# Antibody mutations against a Myxococcales DUF465 protein

The target is a DUF465 domain-containing protein from a Myxococcales bacterium.

Target sequence: MAKNDDHRDLRSRIEQLKSDHQALKAQLIELRDRPYLSVEEQIEIRTLQKMKLMKKDSLAMLLSLGQGHA

Starting antibody Fv, numbered sequentially along each chain: VH: QVQLQESGPGLVAPSQSLSITCTVSGFSLEVSVINWVRQPPGKGLEWLGMILPMDITVYNSALKSRLSISKDNSKSQVFLKMNSLHTDDTARYYCARREFRSLVYWGQGTTLTVSS VL: DIVLTQSPASLSASVGETVTITCRASGNIYNRLAWYQQKQGKSPQLLVYYASNLLDGVPSRFSGSGSGTQYSLKINSLQPDDFGSYYCQHSVNYPRTFGGGTKLEIK

Predicted starting complex, target first:
């Protein structure tokens, strides 16, 4: 029971991270699509880039753990 | 399915503070941009501000001195706080999730009446 | 701050007519314009984003057009469900201002 819950939890966390990463990527594409950027938009882009990287790193960590377990 | 729902006090006296909660479901609040908009009775829409990932906020400059937006990702809640209320703050208050640089998903709104 | 001026402020029309609502910006907004519909007692609903892209599920009788500082929403063959208020909003910078609205009433 605990082992099955761990696999469900890990898979669920991985899927959430993939979804989050994709949502951040889509938002960045929309913000970078025009040559004019306000100061606030520049802050948005830096913030979204940072979170996207954090999500990518977290995903890589979880996938590595899954591989190492196998 | 994406849902947003506002809840607030309904009636507040002048000079007091407003706190409205936007509860969300069906998406990750942590990576989303949530906007606040209000509409006085019989009038148009006024953008109040937004909260980004990592709790970065942008406010309407006309209201910035009285306005605070925050969130709790673990509770899937966004908070709008406004101090020093006056009768002109009477309005329906909405939260909305941004996509396509636009407000695609809206809550149904909650009415605030500021009256002595 | 970018100011959006909608015209007309109000408009009466019959079912089956075609109407056009305009939104003029005080500076170039680079097609970063949205149109919203709001029926009485309801939340606003997005119709058009990026000036001319219809949100999925919006009837094709709605169309957005324009560039620079001049934008329009056209509604062909009005239906009873189309009566209500319409707002434009820009997203070029902050604050994200709305137009003053256009009230579309049944004649």
């Amino acid at each position: 029971m605990a082992k099955n819950d761990d696999h469900r939890d890990l898979r669920s966390r991985i899927e959430q991270l993939k979804s989050d990463h994709q949502a951040l990527k889509a938002q960045l594409i929309e913000l970078r699509d025009r040559p004019y950027l306000s100061v606030e938009e520049q802050i948005e882009i830096r913030t979204l880039q940072k979170m996207k990287l954090m999500k990518k790193d977290s995903l890589a960590m979880l996938l590595s753990l899954g591989q190492g377990h196998a | 399915q994406v849902q947003l729902q506002e809840s607030g006090p309904g009636l507040v006296a002048p000079s007091q503070s407003l706190s409205i909660t936007c509860t969300v479901s069906g998406f990750s609040l942590e990576v989303s941009v949530i906007n606040w908009v209000r509409q006085p009775p019989g009038k148009g829409l006024e953008w109040l501000g937004m909260i980004l990932p990592m709790d970065i906020t942008v406010y309407n400059s006309a209201l910035k001195s009285r306005l605070s937006i925050s969130k709790d990702n673990s509770k899937s809640q966004v908070f709008l706080k406004m101090n020093s209320l006056h009768t002109d703050d009477t309005a329906r208050y909405y939260c909305a999730r941004r996509e396509f640089r636009s407000l695609v998903y809206w809550g149904q709104g909650t009415t605030l009446t500021v009256s002595s | 701050d970018i100011v959006l001026t909608q015209s007309p402020a109000s408009l009466s029309a019959s079912v089956g007519e075609t109407v056009t609502i305009t939104c003029r910006a005080s500076g170039n907004i680079y097609n970063r314009l949205a149109w919203y519909q709001q029926k009485q007692g309801k939340s606003p609903q997005l119709l058009v984003y990026y000036a001319s892209n219809l949100l999925d599920g919006v009837p094709s009788r709605f169309s957005g057009s324009g560039s620079g500082t001049q934008y329009s929403l056209k509604i062909n063959s009005l239906q009873p469900d189309d009566f209500g208020s319409y707002y434009c909003q820009h997203s070029v910078n902050y604050p994200r201002t709305f137009g003053g609205g256009t009230k579309l009433e049944i004649k």

All structures and binding changes here are computed predictions, not experimental observations.

## Trial 1: light Y30R

Light Tyr30, in CDR-L1, grazes target Arg34. What does arginine do in its place?

Prediction: The design ranks about the same, and the tyrosine stays. Arg30 forms a salt bridge with target Asp33 and packs against Tyr36, while light Arg32 loses both its packing and its like-charge encounter with target Arg34. These changes may cancel.

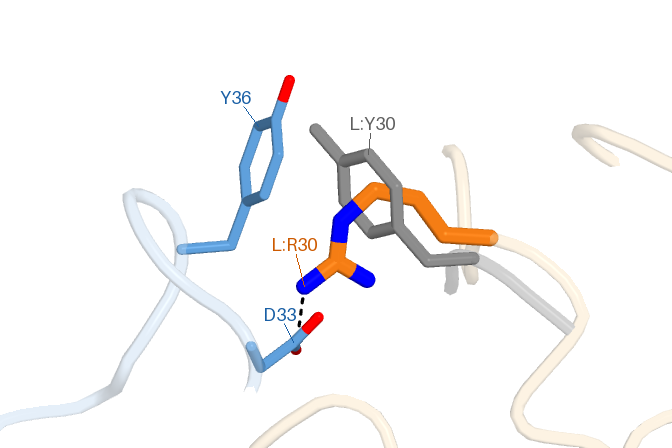
Light Y30R near target Asp33 and Tyr36, with the old side chain gray, the new one orange and target residues blue. In every panel, a dashed line is a polar contact in that particular model; the text goes by what most predictions agree on, which may be fewer bonds.

## Trial 2: heavy E30R

Heavy Glu30, in CDR-H1, lies near the like-charged target Asp20, packs against Met51 and forms a salt bridge with Lys55. How does reversing its charge fare?

Prediction: It ranks far worse, with no reliable pose, and is dropped. Trading attraction to target Lys55 for repulsion probably outweighs any benefit near Asp20.

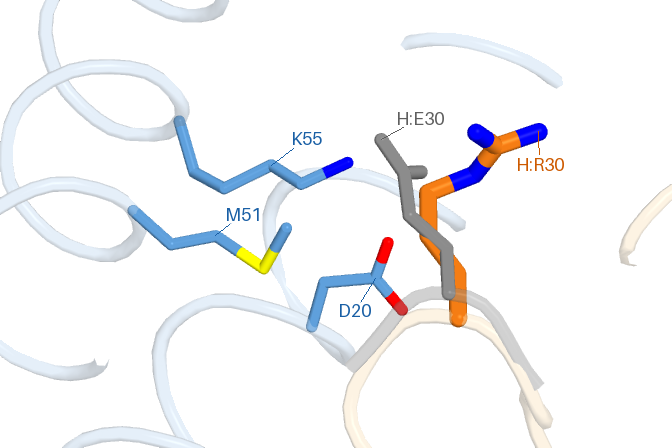
Heavy E30R with target Asp20, Met51 and Lys55.

## Trial 3: heavy S28Q

Heavy Ser28, in CDR-H1, hydrogen-bonds to target Asp20. What happens with the longer glutamine?

Prediction: The design ranks lower, so serine remains. Gln28 only brushes target Gln16 and Asp20, suggesting that its extra length is a poor fit here.

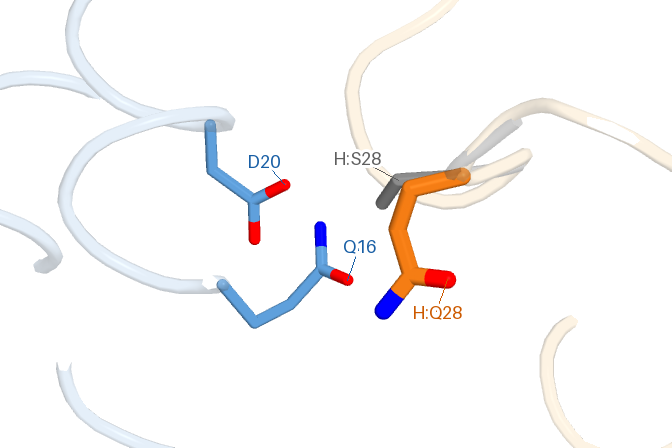
Heavy S28Q beside target Gln16 and Asp20.

## Trial 4: heavy E99Y

Heavy Glu99, in CDR-H3, makes faint contact with target Glu30. What follows when tyrosine replaces the acid?

Prediction: The mutation is predicted to be harmful and is discarded. Tyr99 is equally peripheral, and heavy Phe100 gains packing against target Glu30. The contacts do not explain the decline.

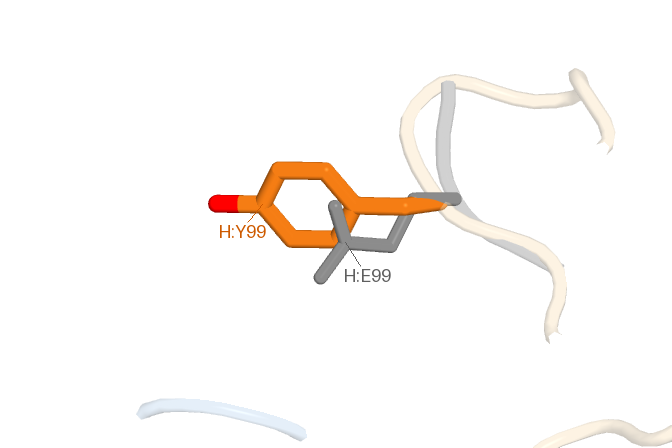
Heavy E99Y, with no target residue close enough to draw.

## Trial 5: heavy R101M

Heavy Arg101, in CDR-H3, hydrogen-bonds to the backbone of target Glu30 and Leu31, packs against Leu31 and forms a salt bridge with Glu41. How does uncharged methionine compare?

Prediction: It ranks better, giving a new best design so far. Met101 loses the salt bridge but retains the Leu31 packing and has a backbone hydrogen bond with target Glu30. Light Tyr30 now packs against target Pro35, light Tyr50 hydrogen-bonds to target Glu30, and light Ser91 gains a backbone hydrogen bond with target Arg34. A flexible, nonpolar side chain may let the light chain settle closer.

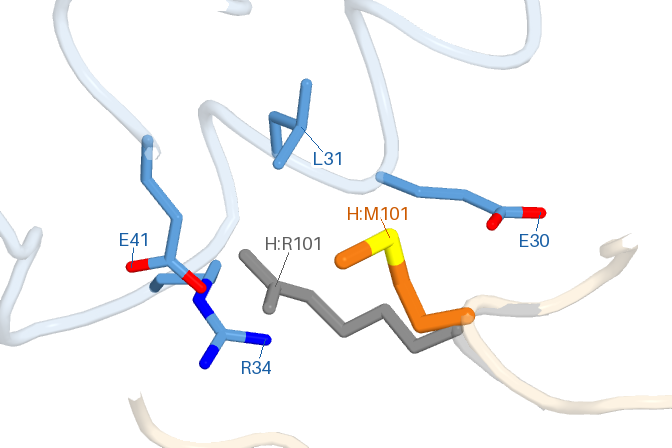
Heavy R101M among target Glu30, Leu31, Arg34 and Glu41.

## Trial 6: light S91A

Light Ser91, in CDR-L3, has that backbone hydrogen bond with target Arg34. What is the effect of removing its hydroxyl?

Prediction: The mutation is predicted to be harmless but is not adopted. Ala91 makes the same bond, so the hydroxyl appears dispensable.

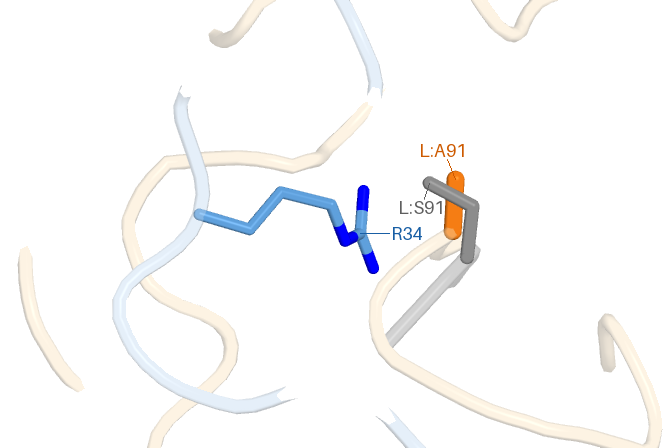
Light S91A beside target Arg34.

## Trial 7: light N93H

Light Asn93, in CDR-L3, skims target Ser38. How does a histidine ring fare here?

Prediction: The rank is essentially unchanged, and asparagine stays. His93 packs against target Tyr36, but this ring contact apparently adds little.

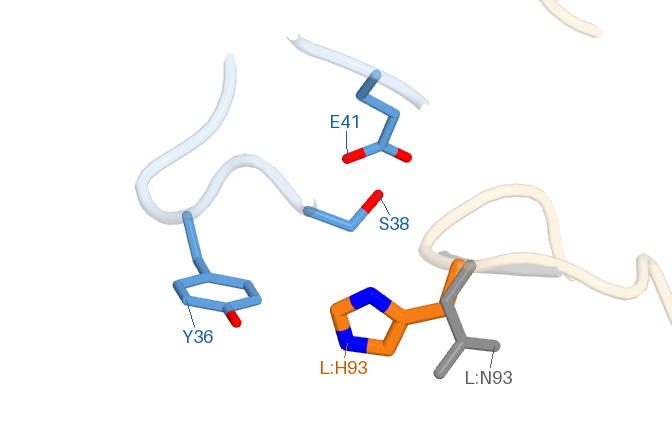
Light N93H with target Tyr36, Ser38 and Glu41.

## Trial 8: light S91N

Light Ser91 still meets target Arg34 through a backbone hydrogen bond. What does asparagine's amide change?

Prediction: The design ranks level with the best design so far, which stands. Asn91 keeps the backbone bond and adds a hydrogen bond to target Arg34, while heavy Arg98 gains one to target Gln27. These bonds may merely repay the cost of displacing water.

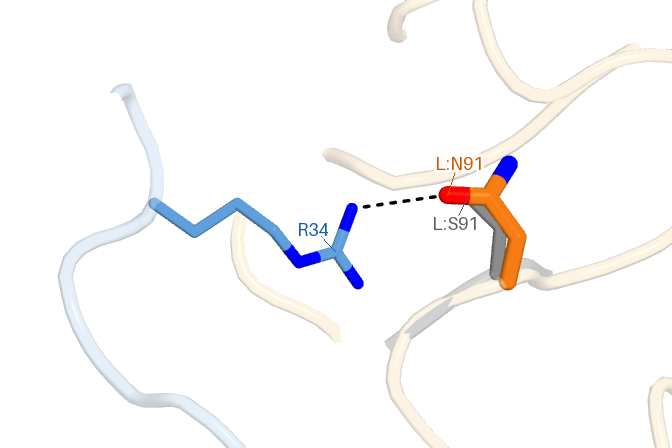
Light S91N next to target Arg34.

## Trial 9: light S91E

What if light Ser91, with its backbone bond to target Arg34, becomes a negatively charged glutamate?

Prediction: This mutation is predicted to be helpful and joins heavy R101M in the best design so far. Glu91 loses the bond and only grazes target Glu41. Heavy Phe100 shifts its backbone hydrogen bond from target Glu30 to Arg34, heavy Met101 packs against target Glu30, and light Arg32 hydrogen-bonds to the backbone of target Pro35. Light Tyr50 loses its bond to target Glu30. The benefit seems indirect, arising from rearranged neighbors.

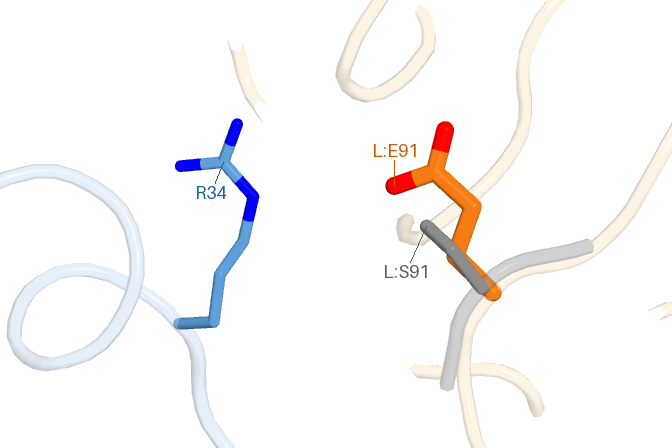
Light S91E near target Arg34.

## Trial 10: heavy P53D

Heavy Pro53, in CDR-H2, packs against target Leu48 and Met51. How does aspartate fare there?

Prediction: The design ranks far lower, and proline is kept. The pose shifts and Asp53 finds no stable contact. Heavy Met54 leaves target Thr47 and Met51, and light Arg32 loses its bond to target Pro35. A charge probably suits this nonpolar patch poorly, and proline's rigidity may also matter.

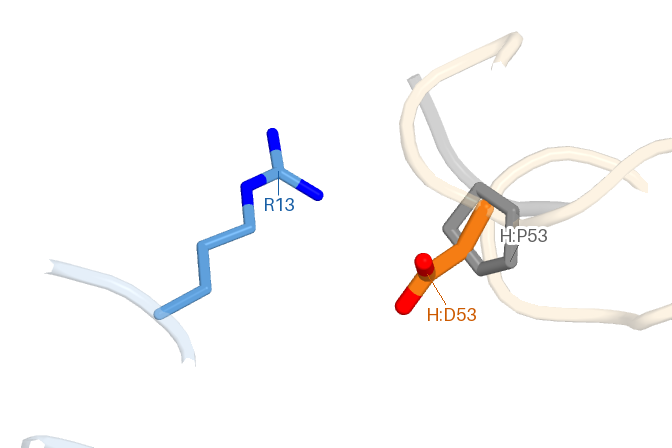
Heavy P53D with target Arg13, showing the old binder laid onto the new pose.

## Trial 11: heavy V31H

Heavy Val31, in CDR-H1, rests against target Asp20 and Leu24 and has a backbone hydrogen bond with Gln27. What does histidine do here?

Prediction: It is predicted to be very harmful and is rejected. No dependable pose emerges, perhaps because the larger, polar ring cannot fit where valine sits against the helix.

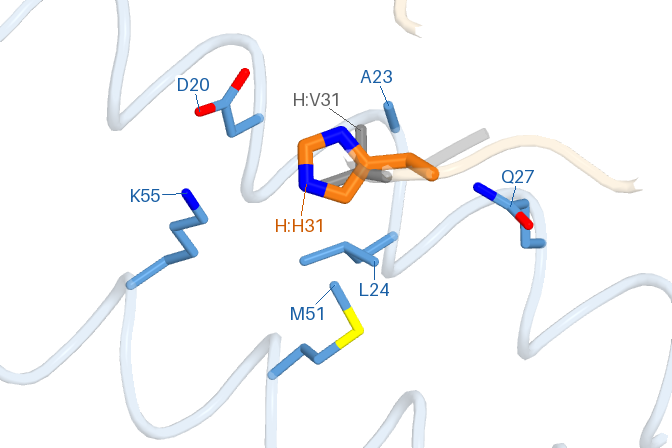
Heavy V31H amid target Asp20, Ala23, Leu24, Gln27, Met51 and Lys55.

## Trial 12: light Y49M

Light Tyr49, a framework residue, only brushes target Arg34. What happens when it becomes methionine?

Prediction: The design ranks much worse, so tyrosine stays. Met49 has no lasting target contact, heavy Phe100 loses its backbone bond with target Arg34, and light Arg32 loses its bond and packing with target Pro35. The ring may support the loops that make those contacts.

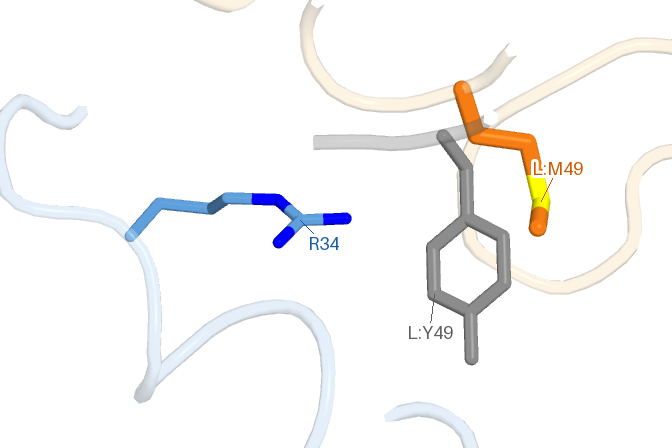
Light Y49M near target Arg34.

## Trial 13: heavy S28G

Heavy Ser28 still hydrogen-bonds to target Asp20. What follows from removing its side chain altogether?

Prediction: The rank holds about steady, and serine is retained. Gly28 scarcely reaches target Gln16 and Asp20. The hydrogen bond thus seems dispensable, and glutamine's earlier penalty more likely reflects its size.

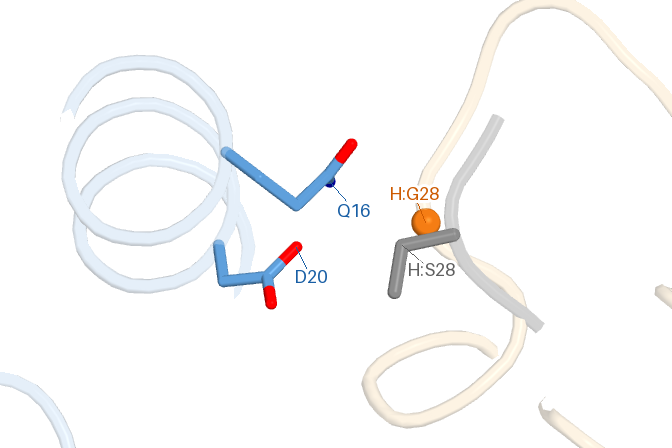
Heavy S28G beside target Gln16 and Asp20.

## Trial 14: light R96D

In the best design so far, light Arg96 of CDR-L3 forms a salt bridge with target Glu41. How does aspartate compare?

Prediction: It ranks far lower and is discarded. Asp96 holds no steady target contact, and light Arg32 and Tyr50 both let go of target Pro35, although light Tyr94 gains a hydrogen bond to target Glu44. An acid near target Glu41 and light Glu91 probably concentrates too much negative charge.

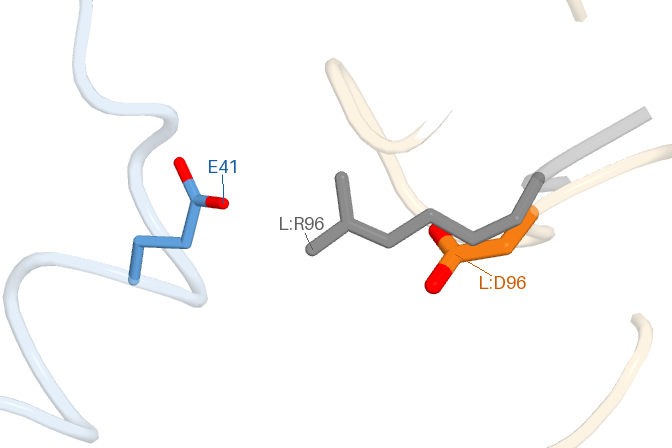
Light R96D with target Glu41.

## Trial 15: light Y30R

With heavy R101M and light S91E in place, light Tyr30 packs against target Tyr36. What does arginine do in this setting?

Prediction: This time the mutation is predicted to be strongly harmful, and it is dropped. Arg30 packs against target Tyr36 but lacks the earlier salt bridge to Asp33. Light Arg32 loses its hold on target Pro35, and heavy Met101 its packing against target Glu30. The rearranged interface seems to depend on the tyrosine more than the starting one does.

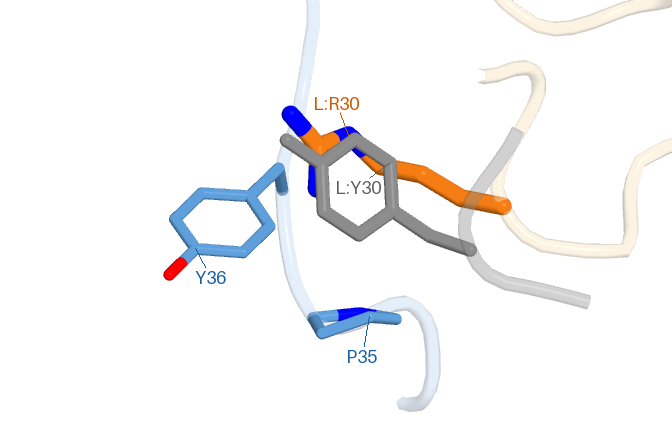
Light Y30R beside target Pro35 and Tyr36.

## Trial 16: heavy M101G

Heavy Met101 now packs against target Glu30, Leu31 and Arg34. What is the effect of glycine?

Prediction: The design ranks far worse, and methionine stays. Gly101 merely grazes target Glu30 and Arg34, and light Arg32 detaches from target Pro35. Methionine's advantage over arginine therefore seems to require filling this space as well as shedding the charge.

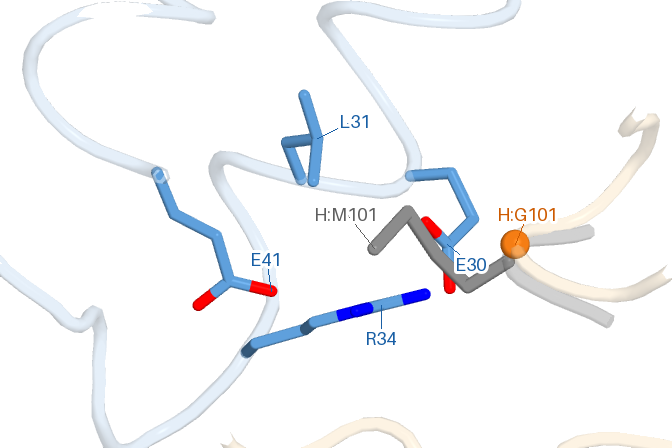
Heavy M101G among target Glu30, Leu31, Arg34 and Glu41.

## Trial 17: heavy M101E

Glutamate is roughly as long as heavy Met101. How does it fare against the same target Glu30, Leu31 and Arg34?

Prediction: It ranks much lower and is not kept. Glu101 packs against target Arg34 and forms a salt bridge with it, but loses the Glu30 and Leu31 packing. Heavy Phe100 loses its bond with target Arg34, and light Arg32 its contacts with target Pro35. The site appears to prefer nonpolar bulk to either charge.

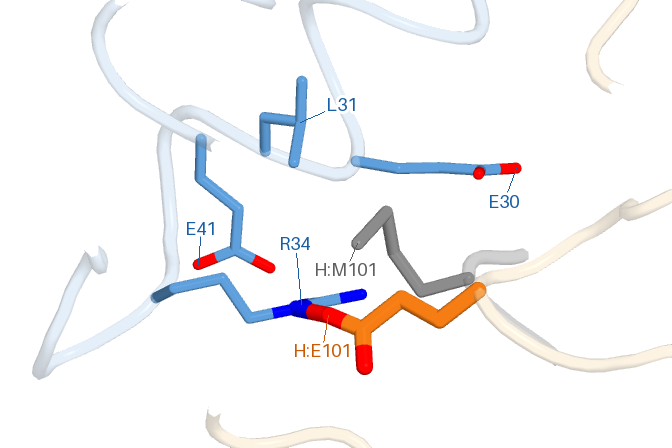
Heavy M101E with target Glu30, Leu31, Arg34 and Glu41.

## Trial 18: heavy S32Y

Heavy Ser32, in CDR-H1, lightly touches target Gln27. What does the much larger tyrosine do?

Prediction: The design ranks higher and becomes the best design so far. Tyr32 packs against target Ala23, whose small side chain probably leaves room for a ring on the helix surface.

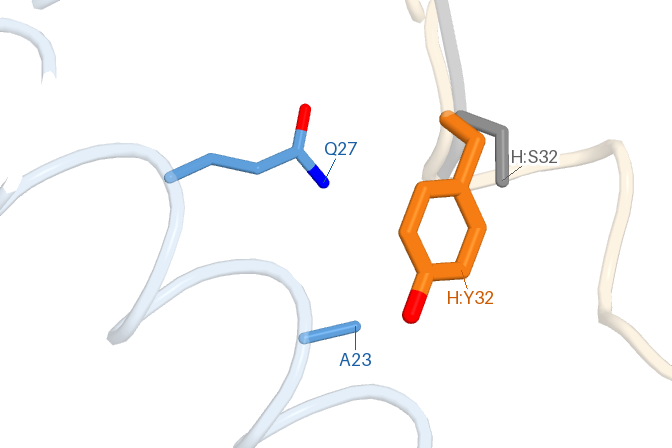
Heavy S32Y near target Ala23 and Gln27.

## The final design

The overall best design carries heavy S32Y, heavy R101M and light S91E. It ranks far better than the start, and its interface is predicted with confidence.

Final sequence: VH: QVQLQESGPGLVAPSQSLSITCTVSGFSLEVYVINWVRQPPGKGLEWLGMILPMDITVYNSALKSRLSISKDNSKSQVFLKMNSLHTDDTARYYCARREFMSLVYWGQGTTLTVSS VL: DIVLTQSPASLSASVGETVTITCRASGNIYNRLAWYQQKQGKSPQLLVYYASNLLDGVPSRFSGSGSGTQYSLKINSLQPDDFGSYYCQHEVNYPRTFGGGTKLEIK

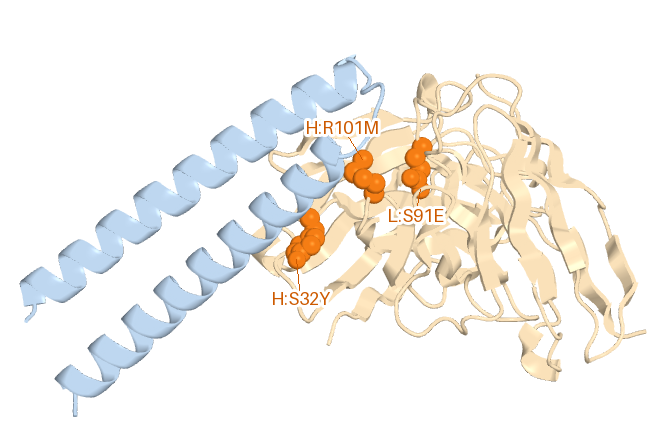
The final complex, with the target pale blue, the binder pale orange and side chains that differ from the start as orange spheres.

## What this target wants from a binder

Along the target's helices, the predictions favor well-fitted packing: compact heavy Val31 against Leu24, aromatic heavy Tyr32 against Ala23, heavy Pro53 against Leu48 and Met51, and nonpolar heavy Met101 against Glu30, Leu31 and the adjoining Arg34. They also favor an acid at heavy 30 for target Lys55 and a base at light 96 for target Glu41.

The target loop from Arg34 to Tyr36 is held by heavy Phe100 and light Tyr30, Arg32 and Tyr50. Light Glu91 and Tyr49 seem to support this arrangement indirectly, and several of the largest predicted setbacks coincide with light Arg32 releasing target Pro35.

The predictions argue against reversing those paired charges, putting an acid at heavy 53, charging or emptying heavy 101, enlarging heavy 28 or 31, and replacing heavy Glu99 with tyrosine. An added hydrogen bond or salt bridge does not ensure stronger predicted binding, and a mutation tolerated in one design can be harmful once its neighbors change.